The target is an ASCH domain-containing protein from Thalassospira.

Target sequence: MTFPTKAISIRQPWCHHILFDGKDIENRDWQTTYRGPVLIHASASFDGYAADRRAFVAKHPESHLGGIVGMVEITDCVSSSTSEWFYGRFGFVLRNPIPLDFIPCKGALGFFTPVFNRSLLQVRSEAA

Starting nanobody binder, numbered sequentially along the chain: QVQLVESGGGLVQPGGSLRLSCAASGRNARISHFFALAWFRQAPGQGLEAVATITVFFGITYYADSVKGRFTISRDNSKNTLYLQMNSLRAEDTAVYYCAAARSSYDGFLYWGQGTLVTVSS

Structure prediction before any mutation:
């Protein structure tokens, strides 16, 4: 298995939905011609109220914000879709989500190349 | 594309109960995929007031102080429907009640129903 160098930052809990709950669209206000694998970086910011963040952290004690959590393939970029997960101006169509062991690193806007020790990239066994 | 349709409003005596329903339909309308669902109300001559909110991932509920202990927000994902159980109703609960939904905590509530009138009067 080869790992991509490109990443996209996404707020939890939406990374969890992509990796484990069949979320097949990443909604964005911008479009892309990129097709291929991308690392999923969990943003340092959580999308939720304080109590929701505390509950998420408590249920997923090994899960952190601000780092690599998985990877996925971008297969298309659409402006309309029948997916129940599509609601934005553009949707990146996602396929083959793979949870990875958490690796803390800084995020950035858009697609970026995260800085970390790439020897740490490992498929997470026994995904939750 | 998301349509929220409230029902269950009407005239009720003080101390009575009502259950409001909000059916979600249309494309991209699965309520389990939203960040949060809520009930708001607007009484005559008043601003819009948040009454109850439920966040979707863990089902955490939030209530206005004026309704705590009397109102209960809930949802049924299989029916794609949000509920508000209103007990011990008072005249000051008279308002148009709106169902609302949010995709994220940052964008707020961007999807709204047309409202259902609740009148509490003897």
């Amino acid at each position: 298995m080869t790992f991509p160098t490109k990443a996209i930052s996404i707020r939890q809990p939406w990374c969890h939905h992509i990796l484990f709950d069949g979320k097949d669209i990443e909604n964005r206000d911008w479009q892309t011609t990129y097709r291929g694998p991308v690392l999923i970086h969990a943003s340092a910011s959580f999308d939720g109220y304080a109590a929701d963040r505390r509950a998420f952290v408590a249920k997923h004690p090994e899960s952190h914000l601000g780092g690599i959590v998985g990877m996925v393939e971008i297969t298309d970029c659409v402006s309309s879709s029948t997916s129940e997960w599509f609601y934005g101006r553009f949707g990146f169509v996602l396929r083959n989500p793979i949870p990875l062991d958490f690796i803390p690193c800084k995020g950035a806007l858009g697609f970026f190349t995260p800085v970390f020790n790439r020897s740490l990239l490992q498929v997470r066994s026994e995904a939750a | 594309q998301v349509q929220l349709v409230e029902s269950g409003g009407g005239l009720v005596q003080p101390g009575g109960s009502l259950r409001l329903s909000c059916a979600a339909s249309g494309r991209n309308a699965r309520i389990s995929h939203f960040f949060a669902l809520a009930w708001f109300r607007q009484a005559p001559g008043q601003g819009l007031e948040a009454v109850a909110t439920i966040t979707v991932f863990f089902g955490i509920t939030y209530y206005a102080d004026s309704v705590k202990g009397r109102f209960t927000i809930s949802r049924d994902n299989s029916k794609n429907t949000l509920y508000l159980q209103m007990n011990s109703l008072r005249a000051e609960d008279t308002a148009v009640y709106y169902c609302a939904a949010a995709r994220s905590s940052y964008d707020g509530f961007l999807y709204w129903g047309q409202g259902t009138l609740v009148t509490v009067s003897s």

All structures and effects described here are computational predictions, judged at the binding interface rather than measured.

Design 1 mutates binder Arg30 to Asn in CDR1 and Thr53 to Phe in CDR2. In the starting template, Arg30 rests against target Glu84, and Thr53 grazes target Tyr49. The result is a large predicted loss. Asn30 hydrogen bonds to Glu84 and Phe53 packs against Tyr49, but binder Tyr106 loses its hydrogen bond to the backbone of target Phe46. That lost bond, or the removal of a positive charge beside Glu84, may outweigh the new contacts.

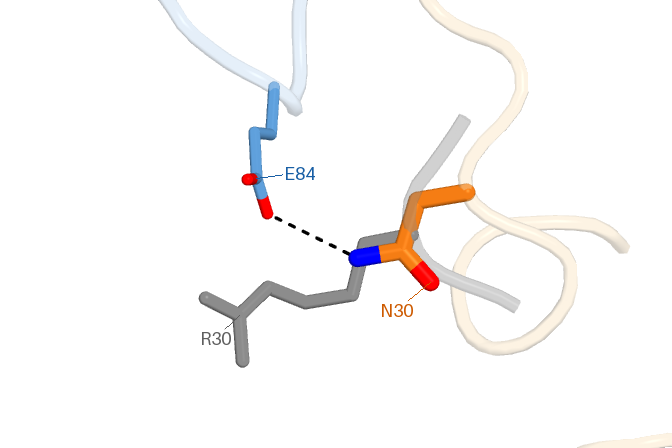
Arg30 to Asn beside target Glu84, with the old side chain gray, the new one orange and the target's residues blue. The close-ups each come from a single predicted structure, whose polar contacts are dashed; the text goes by what most predictions agree on, which may be fewer bonds.

Design 2 mutates Thr55 to Tyr in CDR2 and Ser104 to Lys in CDR3. Thr55 lies against target Tyr49 and Asp52, hydrogen bonding to the latter, while Ser104 brushes target Asp47. The pair is predicted to be strongly deleterious. No reliable binding mode emerges, possibly because tyrosine is too long to put its hydroxyl where threonine's meets Asp52.

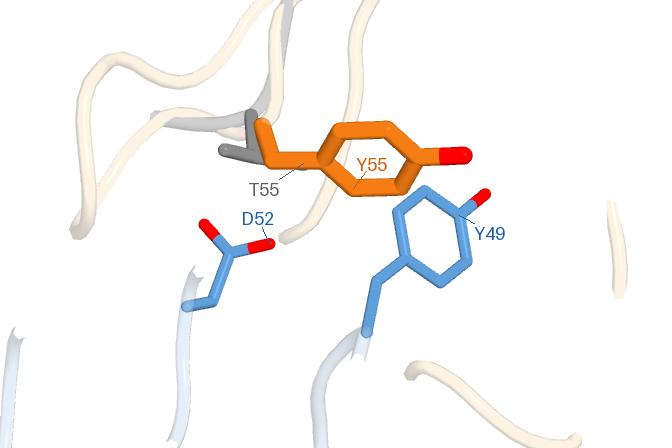
Thr55 to Tyr, overlaid on the template's pose, with target Tyr49 and Asp52.

Design 3 changes Phe34 to His in CDR1 and Phe58 to Trp in CDR2. Phe34 just reaches target Trp14, and Phe58 lies along a target helix at Ala55, Phe56 and Lys59. A large loss is predicted. The binder's placement becomes uncertain. Tryptophan may be too bulky for this surface, or Phe34 may support its own loop.

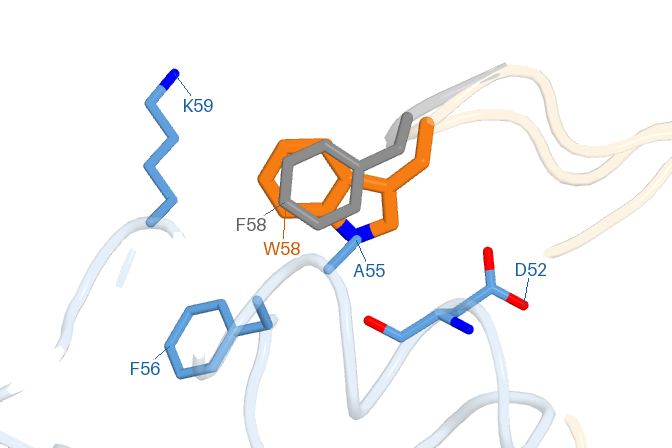
Phe58 to Trp, with target Asp52, Ala55, Phe56 and Lys59.

Design 4 mutates His33 to Phe in CDR1 and Phe58 to Tyr. His33 contacts target Glu84 and Trp85, and Phe58 covers the same helical patch. This brings a predicted gain, and the design becomes the template. Phe33 keeps both partners, and Tyr58 meets target Asp52, Ala55 and Phe56. Nearby, binder Phe57 gains target Trp14 while leaving Pro13, His16 and Phe56. A more hydrophobic ring beside Trp85 may help, although neither mutation can be credited alone.

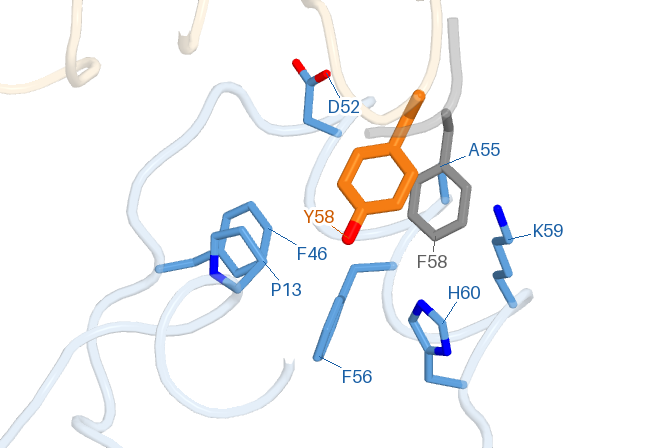
Phe58 to Tyr amid target residues including Asp52, Ala55, Phe56 and Lys59.

Design 5 combines Phe35 to Leu in CDR1 with Phe57 to Tyr in CDR2. Phe35 covers target Gly48 and Tyr49, and Phe57 sits against target Trp14, His17 and Trp85. The prediction is a heavy loss, with no dependable model of the complex. Leucine may cover the target loop less well than a flat ring, or the added hydroxyl at 57 may be costly to bury.

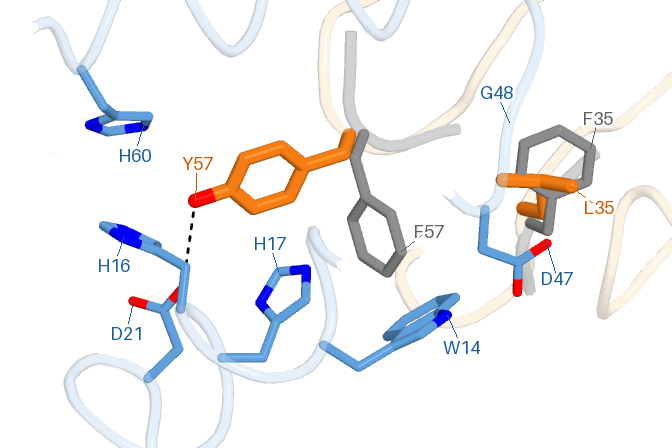
Phe57 to Tyr and Phe35 to Leu, with target residues including Trp14, His17 and Gly48.

Design 6 mutates Phe57 to Arg and Ser104 to Gly. Phe57 occupies that cluster of target rings, while Ser104 is only marginally in contact with target Asp47. Together they are predicted to be highly deleterious. The binding geometry is unresolved, but a charge may be poorly accommodated among the rings, and glycine could loosen CDR3.

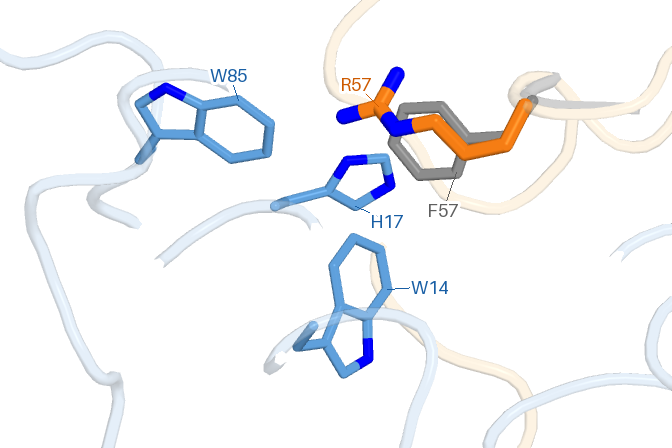
Phe57 to Arg, with target Trp14, His17 and Trp85.

Design 7 changes Arg27 to Gly in CDR1 and Arg103 to Ser in CDR3. Arg27 skims target Ser81 and Thr82, and Arg103 leans on target Tyr87. A large predicted loss follows, and the binder cannot be placed reliably. Serine is probably too short to cover Tyr87, and removing positive charges may be unfavorable near target Glu84.

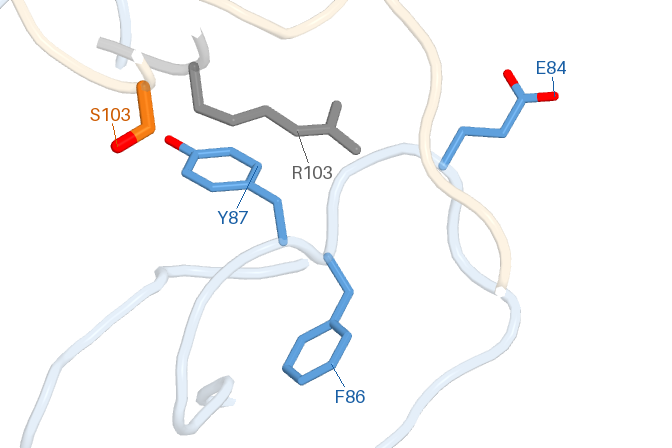
Arg103 to Ser, with target Glu84, Phe86 and Tyr87.

Design 8 mutates Arg27 to Glu and, in CDR2, Ile60 to Arg. Arg27 lies at the edge of target Ser81 and Thr82, while Ile60 touches target Asp52. The combination is predicted to be strongly deleterious. Arginine could in principle pair with Asp52, but no trustworthy pose supports this. The site may prefer isoleucine's compact shape, or the charge reversal at 27 may be responsible.

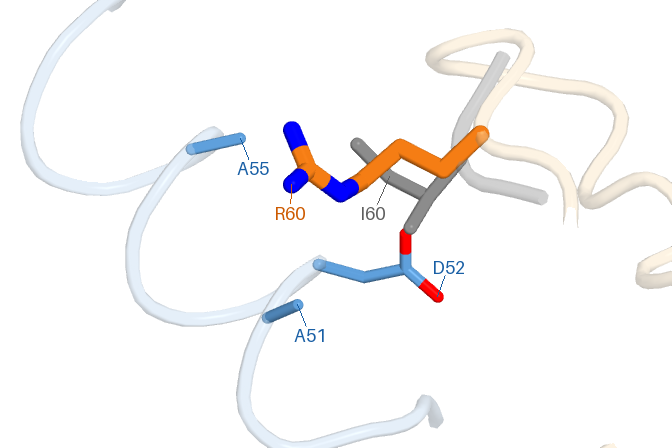
Ile60 to Arg, with target Ala51, Asp52 and Ala55.

Design 9 combines Phe33 to Tyr with Phe57 to Met. Phe33 contacts target Glu84 and Trp85, and Phe57 contacts target Trp14, His17 and Trp85. The pair is predicted to be beneficial, and both mutations enter the template. Tyr33 holds the same partners, while Met57 settles against target Pro13, His17 and Phe56. Binder Tyr58 gives up its packing with target Asp52 and hydrogen bonds to target His60. Flexible, nonpolar methionine may fit between these helical residues better than a rigid ring, though Tyr33 could also contribute.

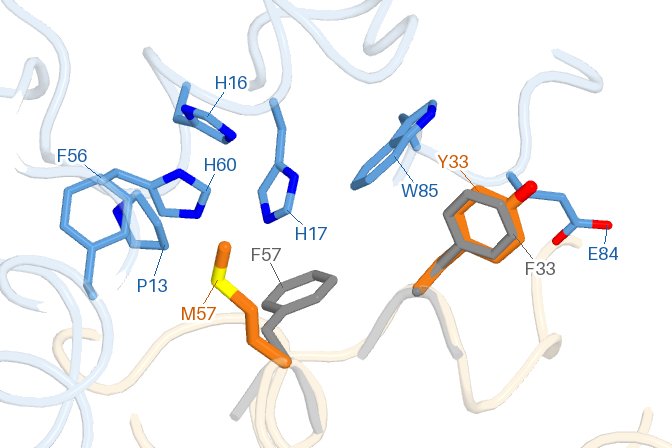
Phe57 to Met and Phe33 to Tyr, with target residues including Pro13, His17, Phe56, Glu84 and Trp85.

Design 10 mutates Tyr33 to Asp and, in CDR3, Tyr106 to Arg. Tyr33 lies against target Glu84 and Trp85, and Tyr106 against target Arg11. The predicted loss is large. There is no credible pose to inspect, but repulsion is plausible, since each mutation replaces a ring with a charge matching that of a target neighbor.

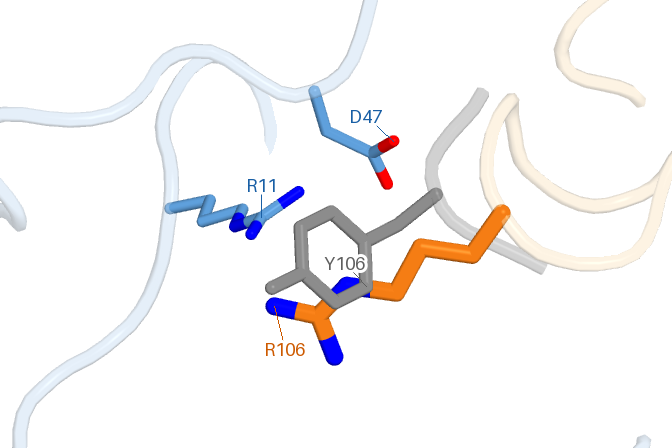
Tyr106 to Arg, with target Arg11 and Asp47.

Design 11 changes Thr55 to Tyr and Tyr106 to Thr. Thr55 contacts target Tyr49 and hydrogen bonds to target Asp52, while Tyr106 flanks target Arg11. This is predicted to be very deleterious, and the complex is poorly defined. Tyrosine at 55 has now accompanied two large losses, which suggests crowding, although it is not tested alone. Threonine at 106 may also fall short of Arg11.

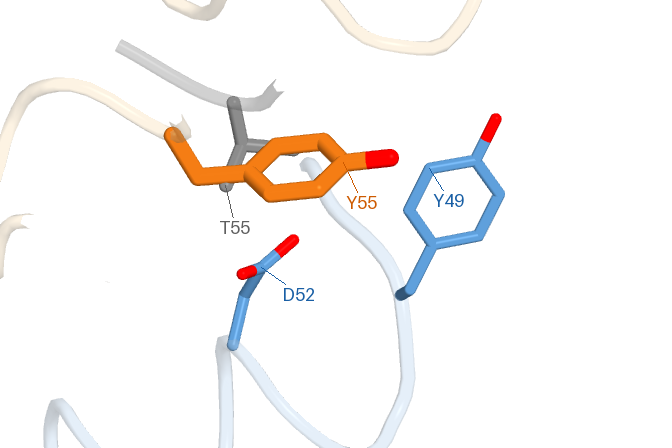
Thr55 to Tyr, with target Tyr49 and Asp52.

Design 12 mutates Thr53 to Asp and Arg103 to Met. Thr53 scarcely reaches target Tyr49, and Arg103 rests on target Tyr87. A steep loss is predicted, with no settled placement of the binder. Methionine keeps much of arginine's length but cannot offer a cation to the ring. Aspartate may also be unwelcome on a binder face that meets target Asp47 and Asp52.

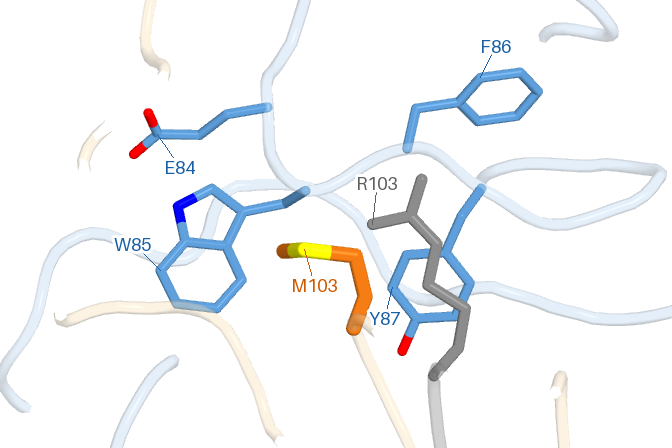
Arg103 to Met, with target Glu84, Trp85, Phe86 and Tyr87.

Design 13 pairs Arg27 to Tyr with Ile60 to Phe. In this template, Arg27 grazes target Ser80 and Ser81, and Ile60 contacts target Ala51 and Asp52. The outcome is a large predicted loss. Tyr27 packs against Ser81 and hydrogen bonds to its backbone, while Phe60 keeps both partners and adds target Ala55. These added contacts do not explain the result.

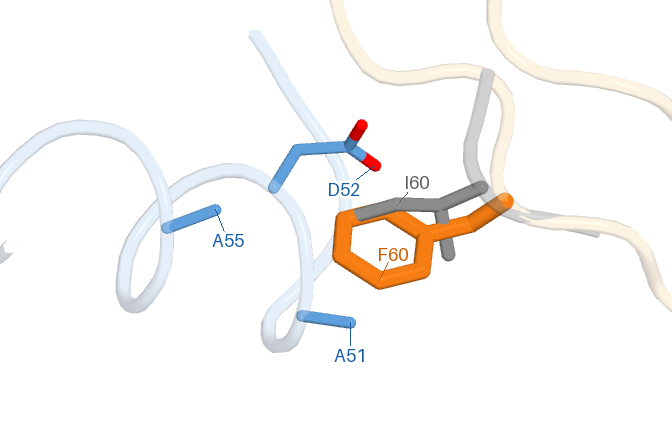
Ile60 to Phe, with target Ala51, Asp52 and Ala55.

Design 14 mutates Ile60 to Gln and, in CDR3, Ser105 to Gly. Ile60 sits on target Ala51 and Asp52. Ser105 lies against target Gly48 and Tyr49, hydrogen bonding to the Gly48 backbone and, through both its side chain and backbone, to target Asp47. The mutations are predicted to be strongly deleterious. Gln60 retains only Asp52, and Gly105 keeps only its backbone bond to Asp47. Thinner packing and the lost hydroxyl bonds are the likely cost.

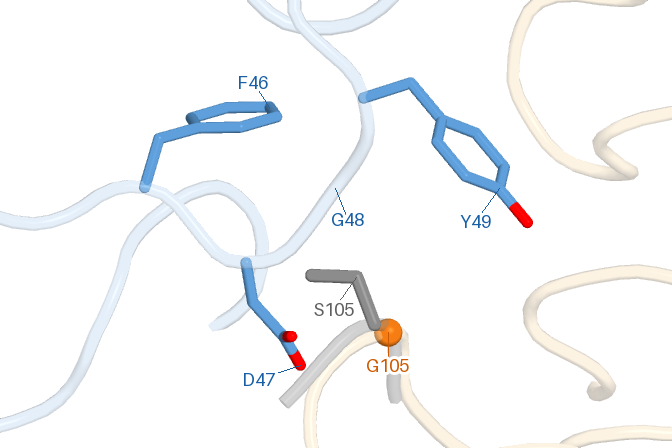
Ser105 to Gly, with target Phe46, Asp47, Gly48 and Tyr49.

Design 15 changes Ser104 to Thr and Phe109 to Tyr, both in CDR3. The old residues lightly touch target Asp47 and Tyr49, respectively. The prediction is again a large loss. Both new residues remain peripheral, with Thr104 also brushing target Tyr87, and binder Tyr58 loses its hydrogen bond to target His60. Such small changes leave the size of the loss unexplained.

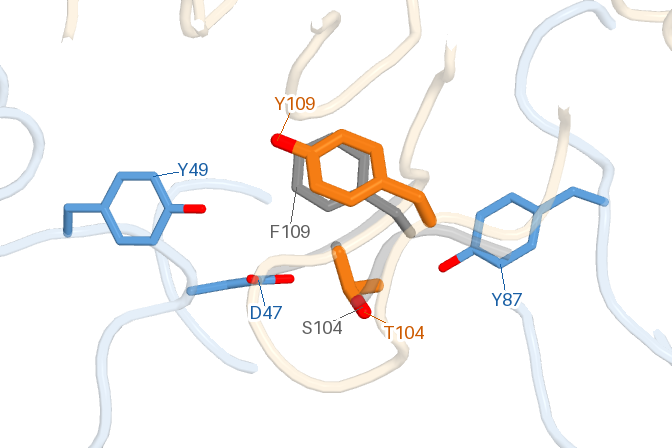
Ser104 to Thr and Phe109 to Tyr, with target Asp47, Tyr49 and Tyr87.

Design 16 mutates Tyr58 to Phe and Ser105 to Lys. Tyr58 contacts target Ala55 and Phe56 and hydrogen bonds to target His60, while Ser105 engages the target loop from Asp47 to Tyr49. A gain is predicted, and both mutations are kept. Phe58 trades the His60 bond for packing against target Lys59. Lys105 lacks serine's side-chain hydrogen bonds but keeps the backbone bond to Asp47 and lies along Asp47, Gly48 and Tyr49. Its length and positive charge plausibly suit this acidic loop, though its effect cannot be separated from that of Phe58.

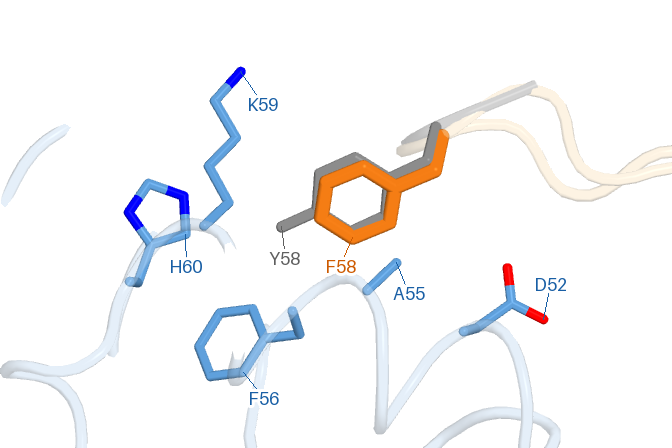
Tyr58 to Phe, with target Asp52, Ala55, Phe56, Lys59 and His60.

Design 16 is the best overall, with a confidently modelled interface and a large predicted gain over the start. Its net mutations are His33 to Tyr, Phe57 to Met and Ser105 to Lys, as position 58 has returned to Phe.

Final sequence: QVQLVESGGGLVQPGGSLRLSCAASGRNARISYFFALAWFRQAPGQGLEAVATITVMFGITYYADSVKGRFTISRDNSKNTLYLQMNSLRAEDTAVYYCAAARSKYDGFLYWGQGTLVTVSS

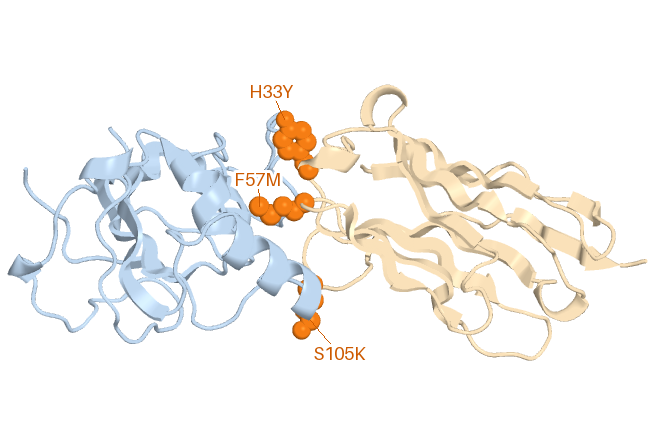
The final complex, with the target pale blue, the binder pale orange and side chains that differ from the start as orange spheres.

Against this target, the predictions favor an aromatic ring at binder position 33 beside target Glu84 and Trp85, a flexible nonpolar chain at 57 against target Pro13, His17 and Phe56, and Phe or Tyr at 58 over target Ala55 and Phe56. Along the target stretch from Asp47 to Asp52, they favor Lys105 with its backbone hydrogen bond, Phe35 and Ile60 for packing, and the hydroxyls of Thr55 and Tyr62 bonded to Asp52. Binder Arg103 and Tyr106 complete the interface, each in an arginine and tyrosine pairing, with target Tyr87 and Arg11 respectively.

The predictions disfavor extra bulk at binder position 55, Trp at 58, Tyr or Arg at 57, Gly at 105, replacement of Ile60 or Arg103, and like charges facing target Glu84 or Arg11. Even changes at the lightly engaged binder positions 27, 53 and 104 consistently accompany large predicted losses, and added contacts alone do not ensure a gain. Because every design carries two mutations, these preferences at single positions remain inferences.